# Fitting a minibinder to the helices of a Dps protein

The target, a ferritin Dps family protein from Frankiaceae: MSTVRSPLSDEARTTTGEALQAAVVELIDLSLLAKQLHWNVIGHSFRSVHKQLDEVVDVTRAYTDTLAERSVAIGCNPDGQSHTVTTRSPLRGVESGYLPDEKVVRIMTDLLGETSQHMRAHMATTEKADPVTQDVFINLLQEIEEQHWMFQAMS

The starting design, an 89-residue minibinder: SEELRKIDRKVLDMWEDFAKDPKKYAPKFRKLVAERLELLLEDYAETPPDSPTEDKYYKRWIKRDKKFLKMLDKFIDDDDDDDDDKKKS

The two are predicted to dock like this:
């Protein structure tokens, strides 16, 4: 008994749910990576980079919740457990210890670029299956691509 | 709204060009983001969200676009471009 009321066919629900699940996992990981870098950044541009990293954390955490709630609303069950994130995230980890601000900017620029491309793929995948979910990905992409440019402009 | 959806897609389409050459595309992108901000403010004033969650997202989107405009203005000003186009808007 997966749901009482799903507005989607089984095929559309599965397609949409898989995109949502992948995005939830990636955004959780990105929030952790951004916070890791936030704690460990040093250098001349520390204050601006430090503040911008917290904005990435804020955006990714807000949209993790939004995507998970959409997953539930269409009759799916989001899985954000730490084991799942570790196993399924497409993002590479970052180096431990303090990092120069110039390196942190490059790392975050690359991560945001990768996430942007992954979310654009989810936007395309959900277009026919669930345009309401596609709209959520469109909104997320506005934020991710703005953050991507902001880090790119710091380099 | 339908106007917001259309402009959101235009903004997404512009990102690829802007990312490759921000100096060239910043003035056009700024105009597009300013148009979106105006639509967001009009929608919020005319048909205020009836849920706290929707209200929170509208405020986030407005704040995002205001910030983005400031950053685009900073980028354009460093560019020594023709200010005449900006004065007309």

The site is a helical surface where acidic target residues, including E55, D58, D135, E143 and E146, lie among nonpolar ones such as I138, W149 and M150. The binder meets it mainly with helices 1 and 3. All structures here are computed, so every effect on binding is a prediction, not a measurement.

## Helices 1 and 3 along the acidic surface

What does M71R do in binder helix 3, where methionine rests against target W149 and M150? Predicted affinity is higher, and this design becomes the current lead. The arginine keeps the M150 contact and forms salt bridges with E55 and E146. Its long stem probably stands in for methionine while its charged tip pairs with the nearby acids.

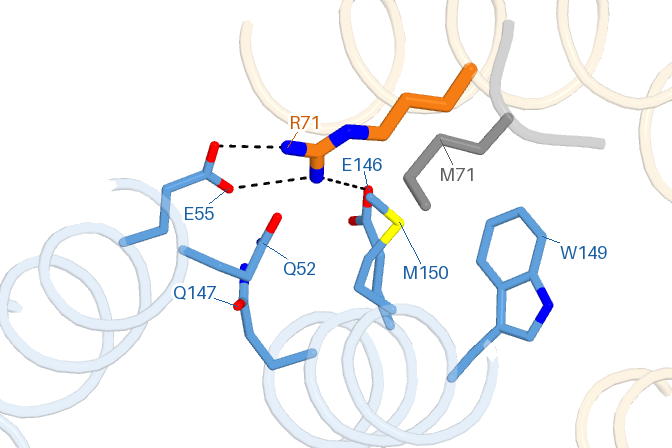
M71R near target E55, E146, W149 and M150, with the old side chain gray, the new one orange and target residues blue. Each close-up shows one of several predicted models, with close polar atoms joined by dashes; a bond that most other predictions lack is treated as absent in the text.

How does V11L fare in helix 1, where valine only grazes target Q142? Computed binding goes down. Leucine gets no better hold on Q142, while binder W15 trades its contact with E146 for W149. The extra bulk may nudge its neighbor without adding anything useful.

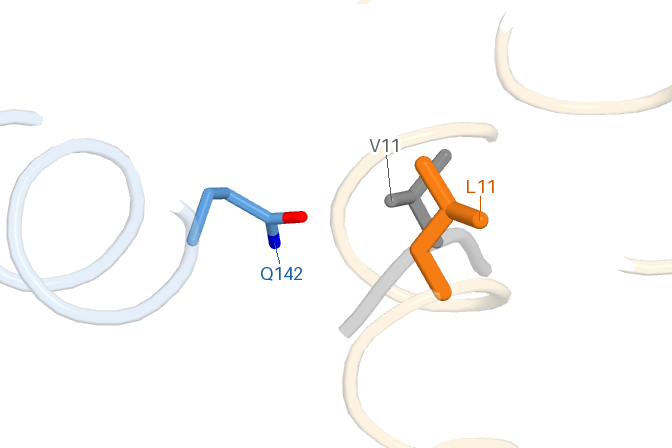
V11L beside target Q142.

What follows from R60I, replacing a helix 3 arginine that pairs with target D58 and E143 and leans on A62? The replacement is predicted to destabilize the complex. Isoleucine packs against Y63, and binder K56 finds E69, but these gains apparently cannot repay the lost salt bridges.

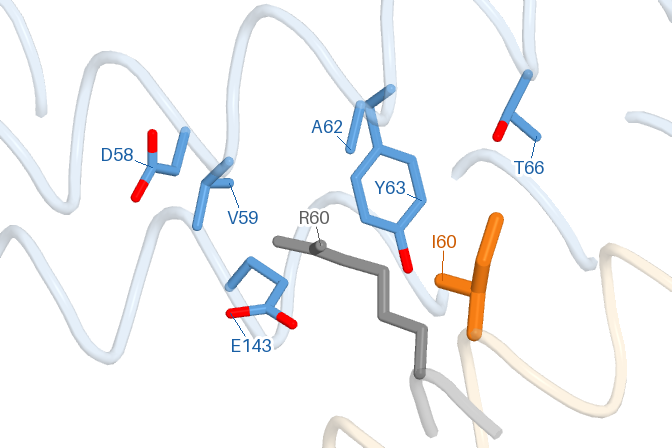
R60I among target D58, A62, Y63 and E143.

What happens with R71W, given the arginine's links to target E55, E146 and M150? Predicted affinity is far lower. No reliable bound arrangement emerges, so there are no new contacts to inspect. A rigid, uncharged ring plausibly suits this acidic spot poorly.

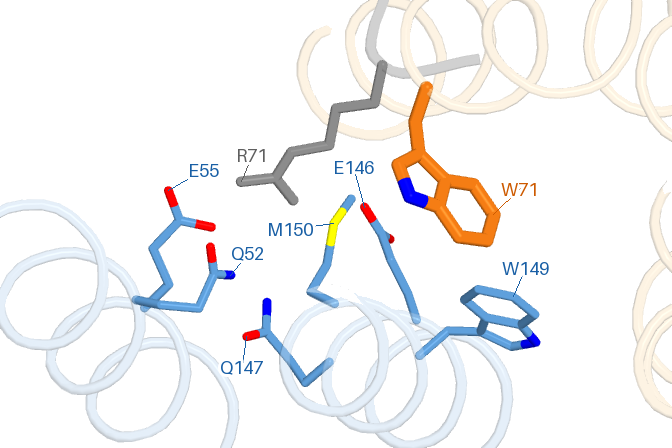
R71W near target E55, E146 and M150.

And W15K, where the helix 1 tryptophan lies against target E145 and E146? Computed binding drops sharply, and the binder's placement becomes uncertain. Lysine might seem a natural partner for glutamates, but the broad packing surface of the ring appears to matter more here.

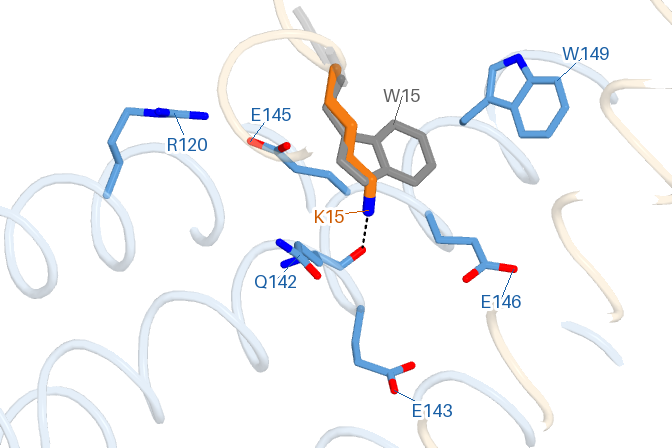
W15K beside target E145, E146 and W149.

How do R71V and F75L behave together, replacing the arginine at target E55 and E146 and a helix 3 phenylalanine on W149? They are predicted to destabilize the complex greatly. Both new residues touch W149, but position 71 loses its salt bridges and binder R60 lets go of D58. Lost charge pairing probably contributes, though this step cannot separate the replacements.

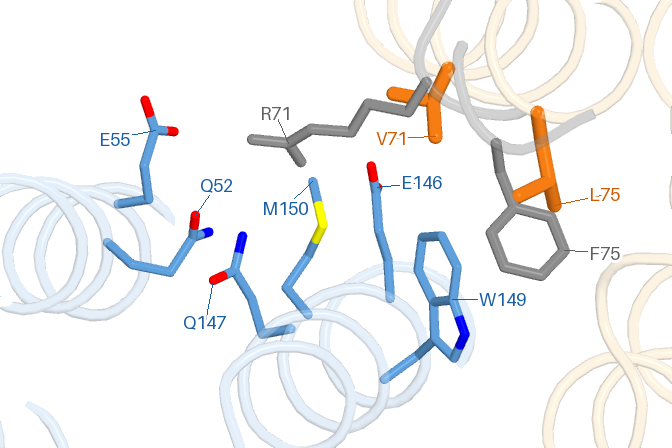
R71V and F75L around target E55, E146 and W149.

What about R71N, which puts a polar amide in place of the arginine contacting target E55, E146 and M150? Predicted affinity is lower. Asparagine merely brushes E146, suggesting that polarity without length or charge is not enough.

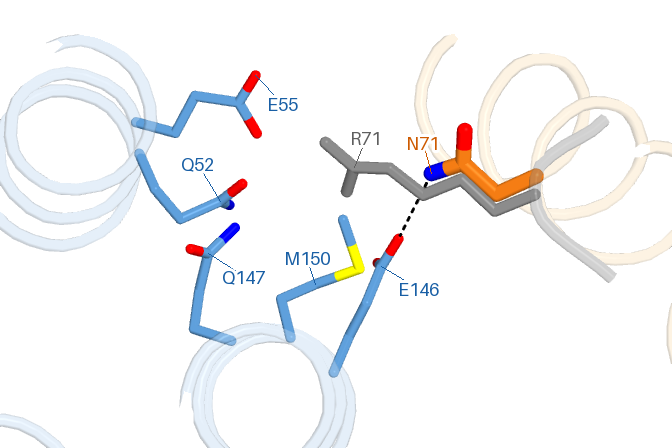
R71N near target E55, E146 and M150.

What comes of pairing D8T with R71F? The helix 1 aspartate hydrogen-bonds to target Q142 through a backbone atom, while the arginine bridges E55 and E146. Computed binding goes down steeply, leaving no dependable model of the complex. The lost arginine is a likely cause, but the effect of D8T is unresolved.

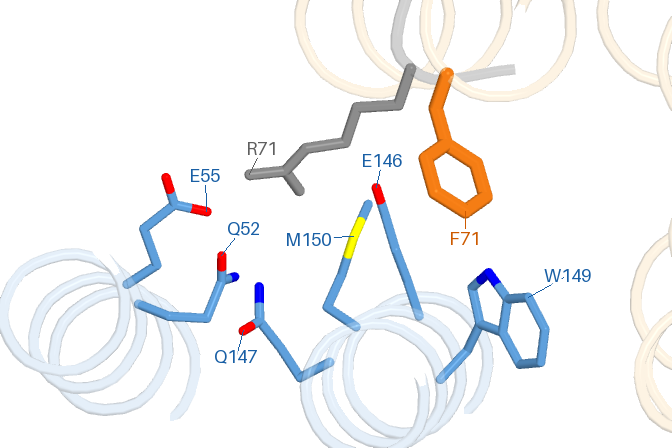
R71F near target E55, E146 and W149.

## Around target W149 and N139

What do A19L and W61N do together? The helix 1 alanine has no consistent target contact, and the helix 3 tryptophan packs against target N139. Predicted affinity is much higher, and both replacements enter the current lead.

L19 reaches H148 and W149 and makes a backbone hydrogen bond with Q152, while N61 only skims N139. Binder W15 also regains W149, and R64 settles against Q142. Leucine may fill unused space, and removing the bulky tryptophan may let helix 3 sit differently, but neither is tested alone.

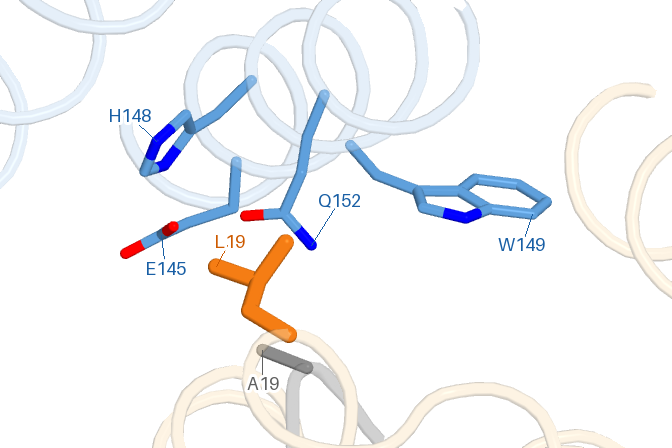
A19L beside target H148, W149 and Q152.

How does R71F fare by itself, now that the arginine packs on target W149 as well as M150 and still pairs with E55 and E146? It is predicted to destabilize the complex severely, and no trustworthy pose results. Even with W149 close by, an aromatic ring seems unable to replace the charge pairing.

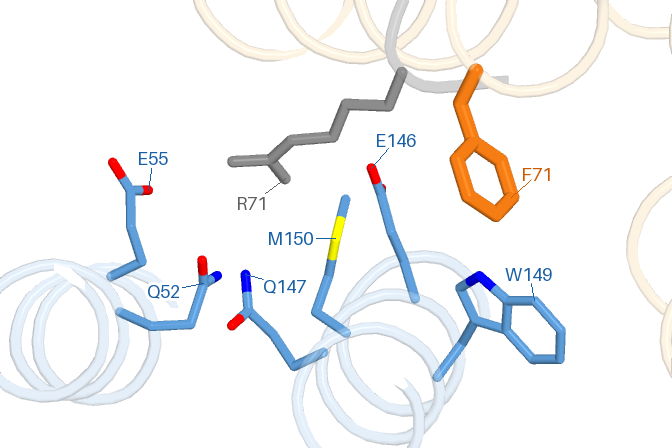
R71F beside target E55, E146, W149 and M150.

What is the effect of Y57S with R71S? The helix 3 tyrosine lightly touches target N139, and the arginine holds the contacts just described. Computed binding goes down. S57 has no lasting target contact, and S71 keeps only W149. The decline fits the other losses of R71, although removing the tyrosine could also contribute.

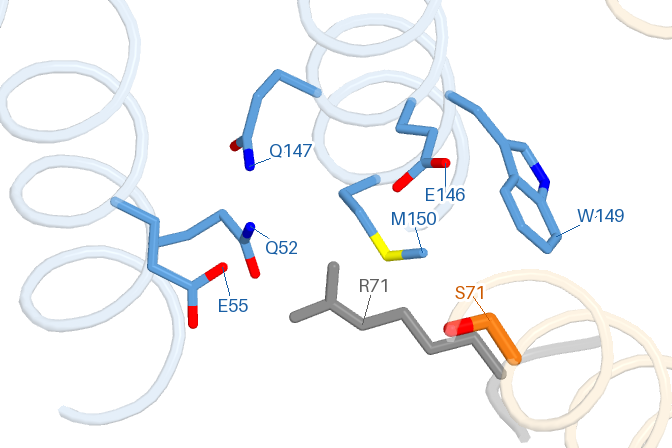
R71S near target E55, E146 and W149.

## Target Q142, D135 and the flanking contacts

What does R36Q change in helix 2, where arginine hydrogen-bonds to target Q142? The replacement is predicted to stabilize the complex and joins the current lead. Glutamine keeps the hydrogen bond, and binder V11 now packs against Q142. A neutral partner needs no countercharge, so the smaller amide may simply fit better.

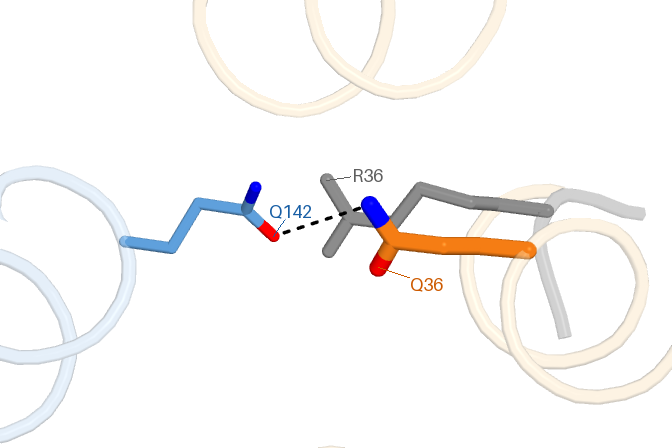
R36Q beside target Q142.

How does R5H fare near the start of helix 1, where arginine forms a salt bridge with target D135? Predicted affinity is essentially unchanged, and the current lead keeps R5. Histidine hydrogen-bonds to D135, which seems to serve about as well.

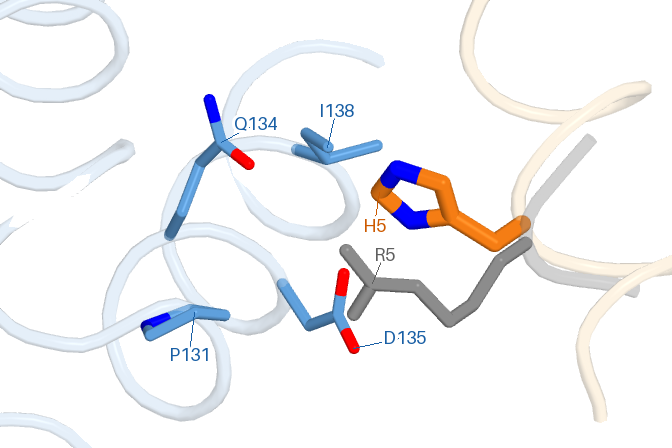
R5H near target Q134 and D135.

What about K56R with F68L in helix 3, where lysine pairs with target D65 and phenylalanine packs on E146 and W149? Computed binding holds about steady, and neither replacement is carried forward. R56 switches to E69, while L68 keeps the phenylalanine's partners. Binder L72 gains W149, but R60 loses its bridge to E143, among other shifts, so gains and losses may cancel.

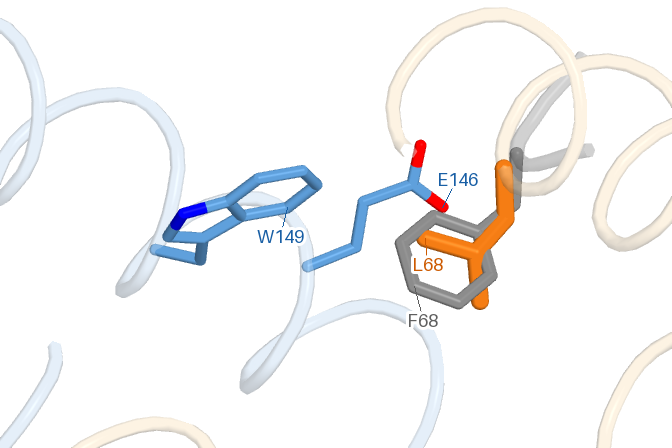
F68L against target E146 and W149.

What happens when R5H is combined with D8G? The arginine pairs with target D135, while the aspartate only brushes I138, N139 and Q142. Predicted affinity is higher, and the pair joins the current lead.

H5 now packs against and hydrogen-bonds to both Q134 and D135, while G8 makes little contact. Binder L12 gains Q142, and Y57 gains Y63 and T66. Since R5H alone makes no clear difference, the benefit probably comes from D8G or from the combination. Removing an acidic side chain may let helix 1 settle against this acidic surface.

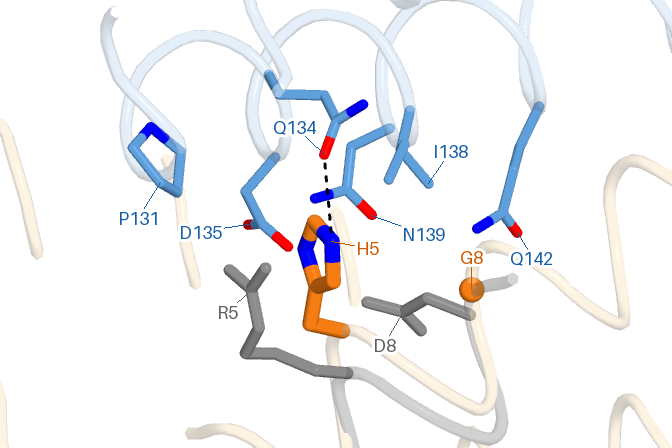
R5H and D8G near target Q134, D135, I138 and Q142.

## What the target asks of a binder

The best design overall carries R5H, D8G, A19L, R36Q, W61N and M71R. Its predicted affinity is far higher than that of the starting design, and its interface is modeled with confidence.

Its sequence: SEELHKIGRKVLDMWEDFLKDPKKYAPKFRKLVAEQLELLLEDYAETPPDSPTEDKYYKRNIKRDKKFLKRLDKFIDDDDDDDDDKKKS

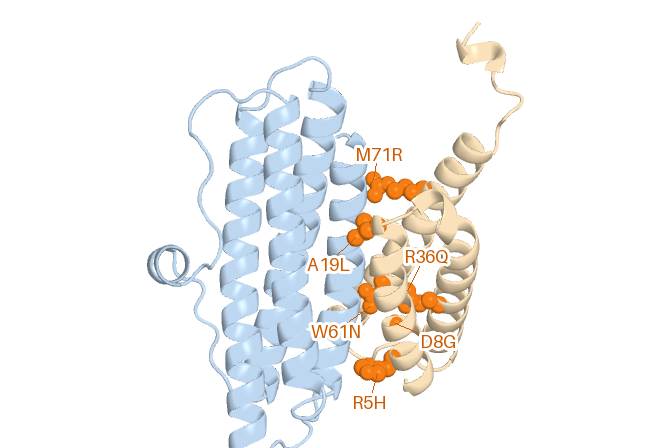
The final complex, with the target pale blue, the binder pale orange and side chains that differ from the start shown as orange spheres.

The predictions favor long, positively charged side chains on helix 3: R71 for target E55 and E146, and R60 for D58 and E143. They also favor nonpolar packing around target W149, supplied by binder W15, F18, L19, F68 and F75, with L12 covering nearby I138 and L141. L19 is supported only together with the smaller N61.

Around target Q134, D135 and Q142, the models prefer modest side chains: a neutral glutamine at binder position 36, valine at 11, and histidine at 5 paired with glycine at 8. They argue against uncharged residues at 71, especially aromatic ones, and against isoleucine at 60, leucine at 11 or lysine at 15. An acidic neighbor alone does not justify trading a well-packed ring for a positive charge.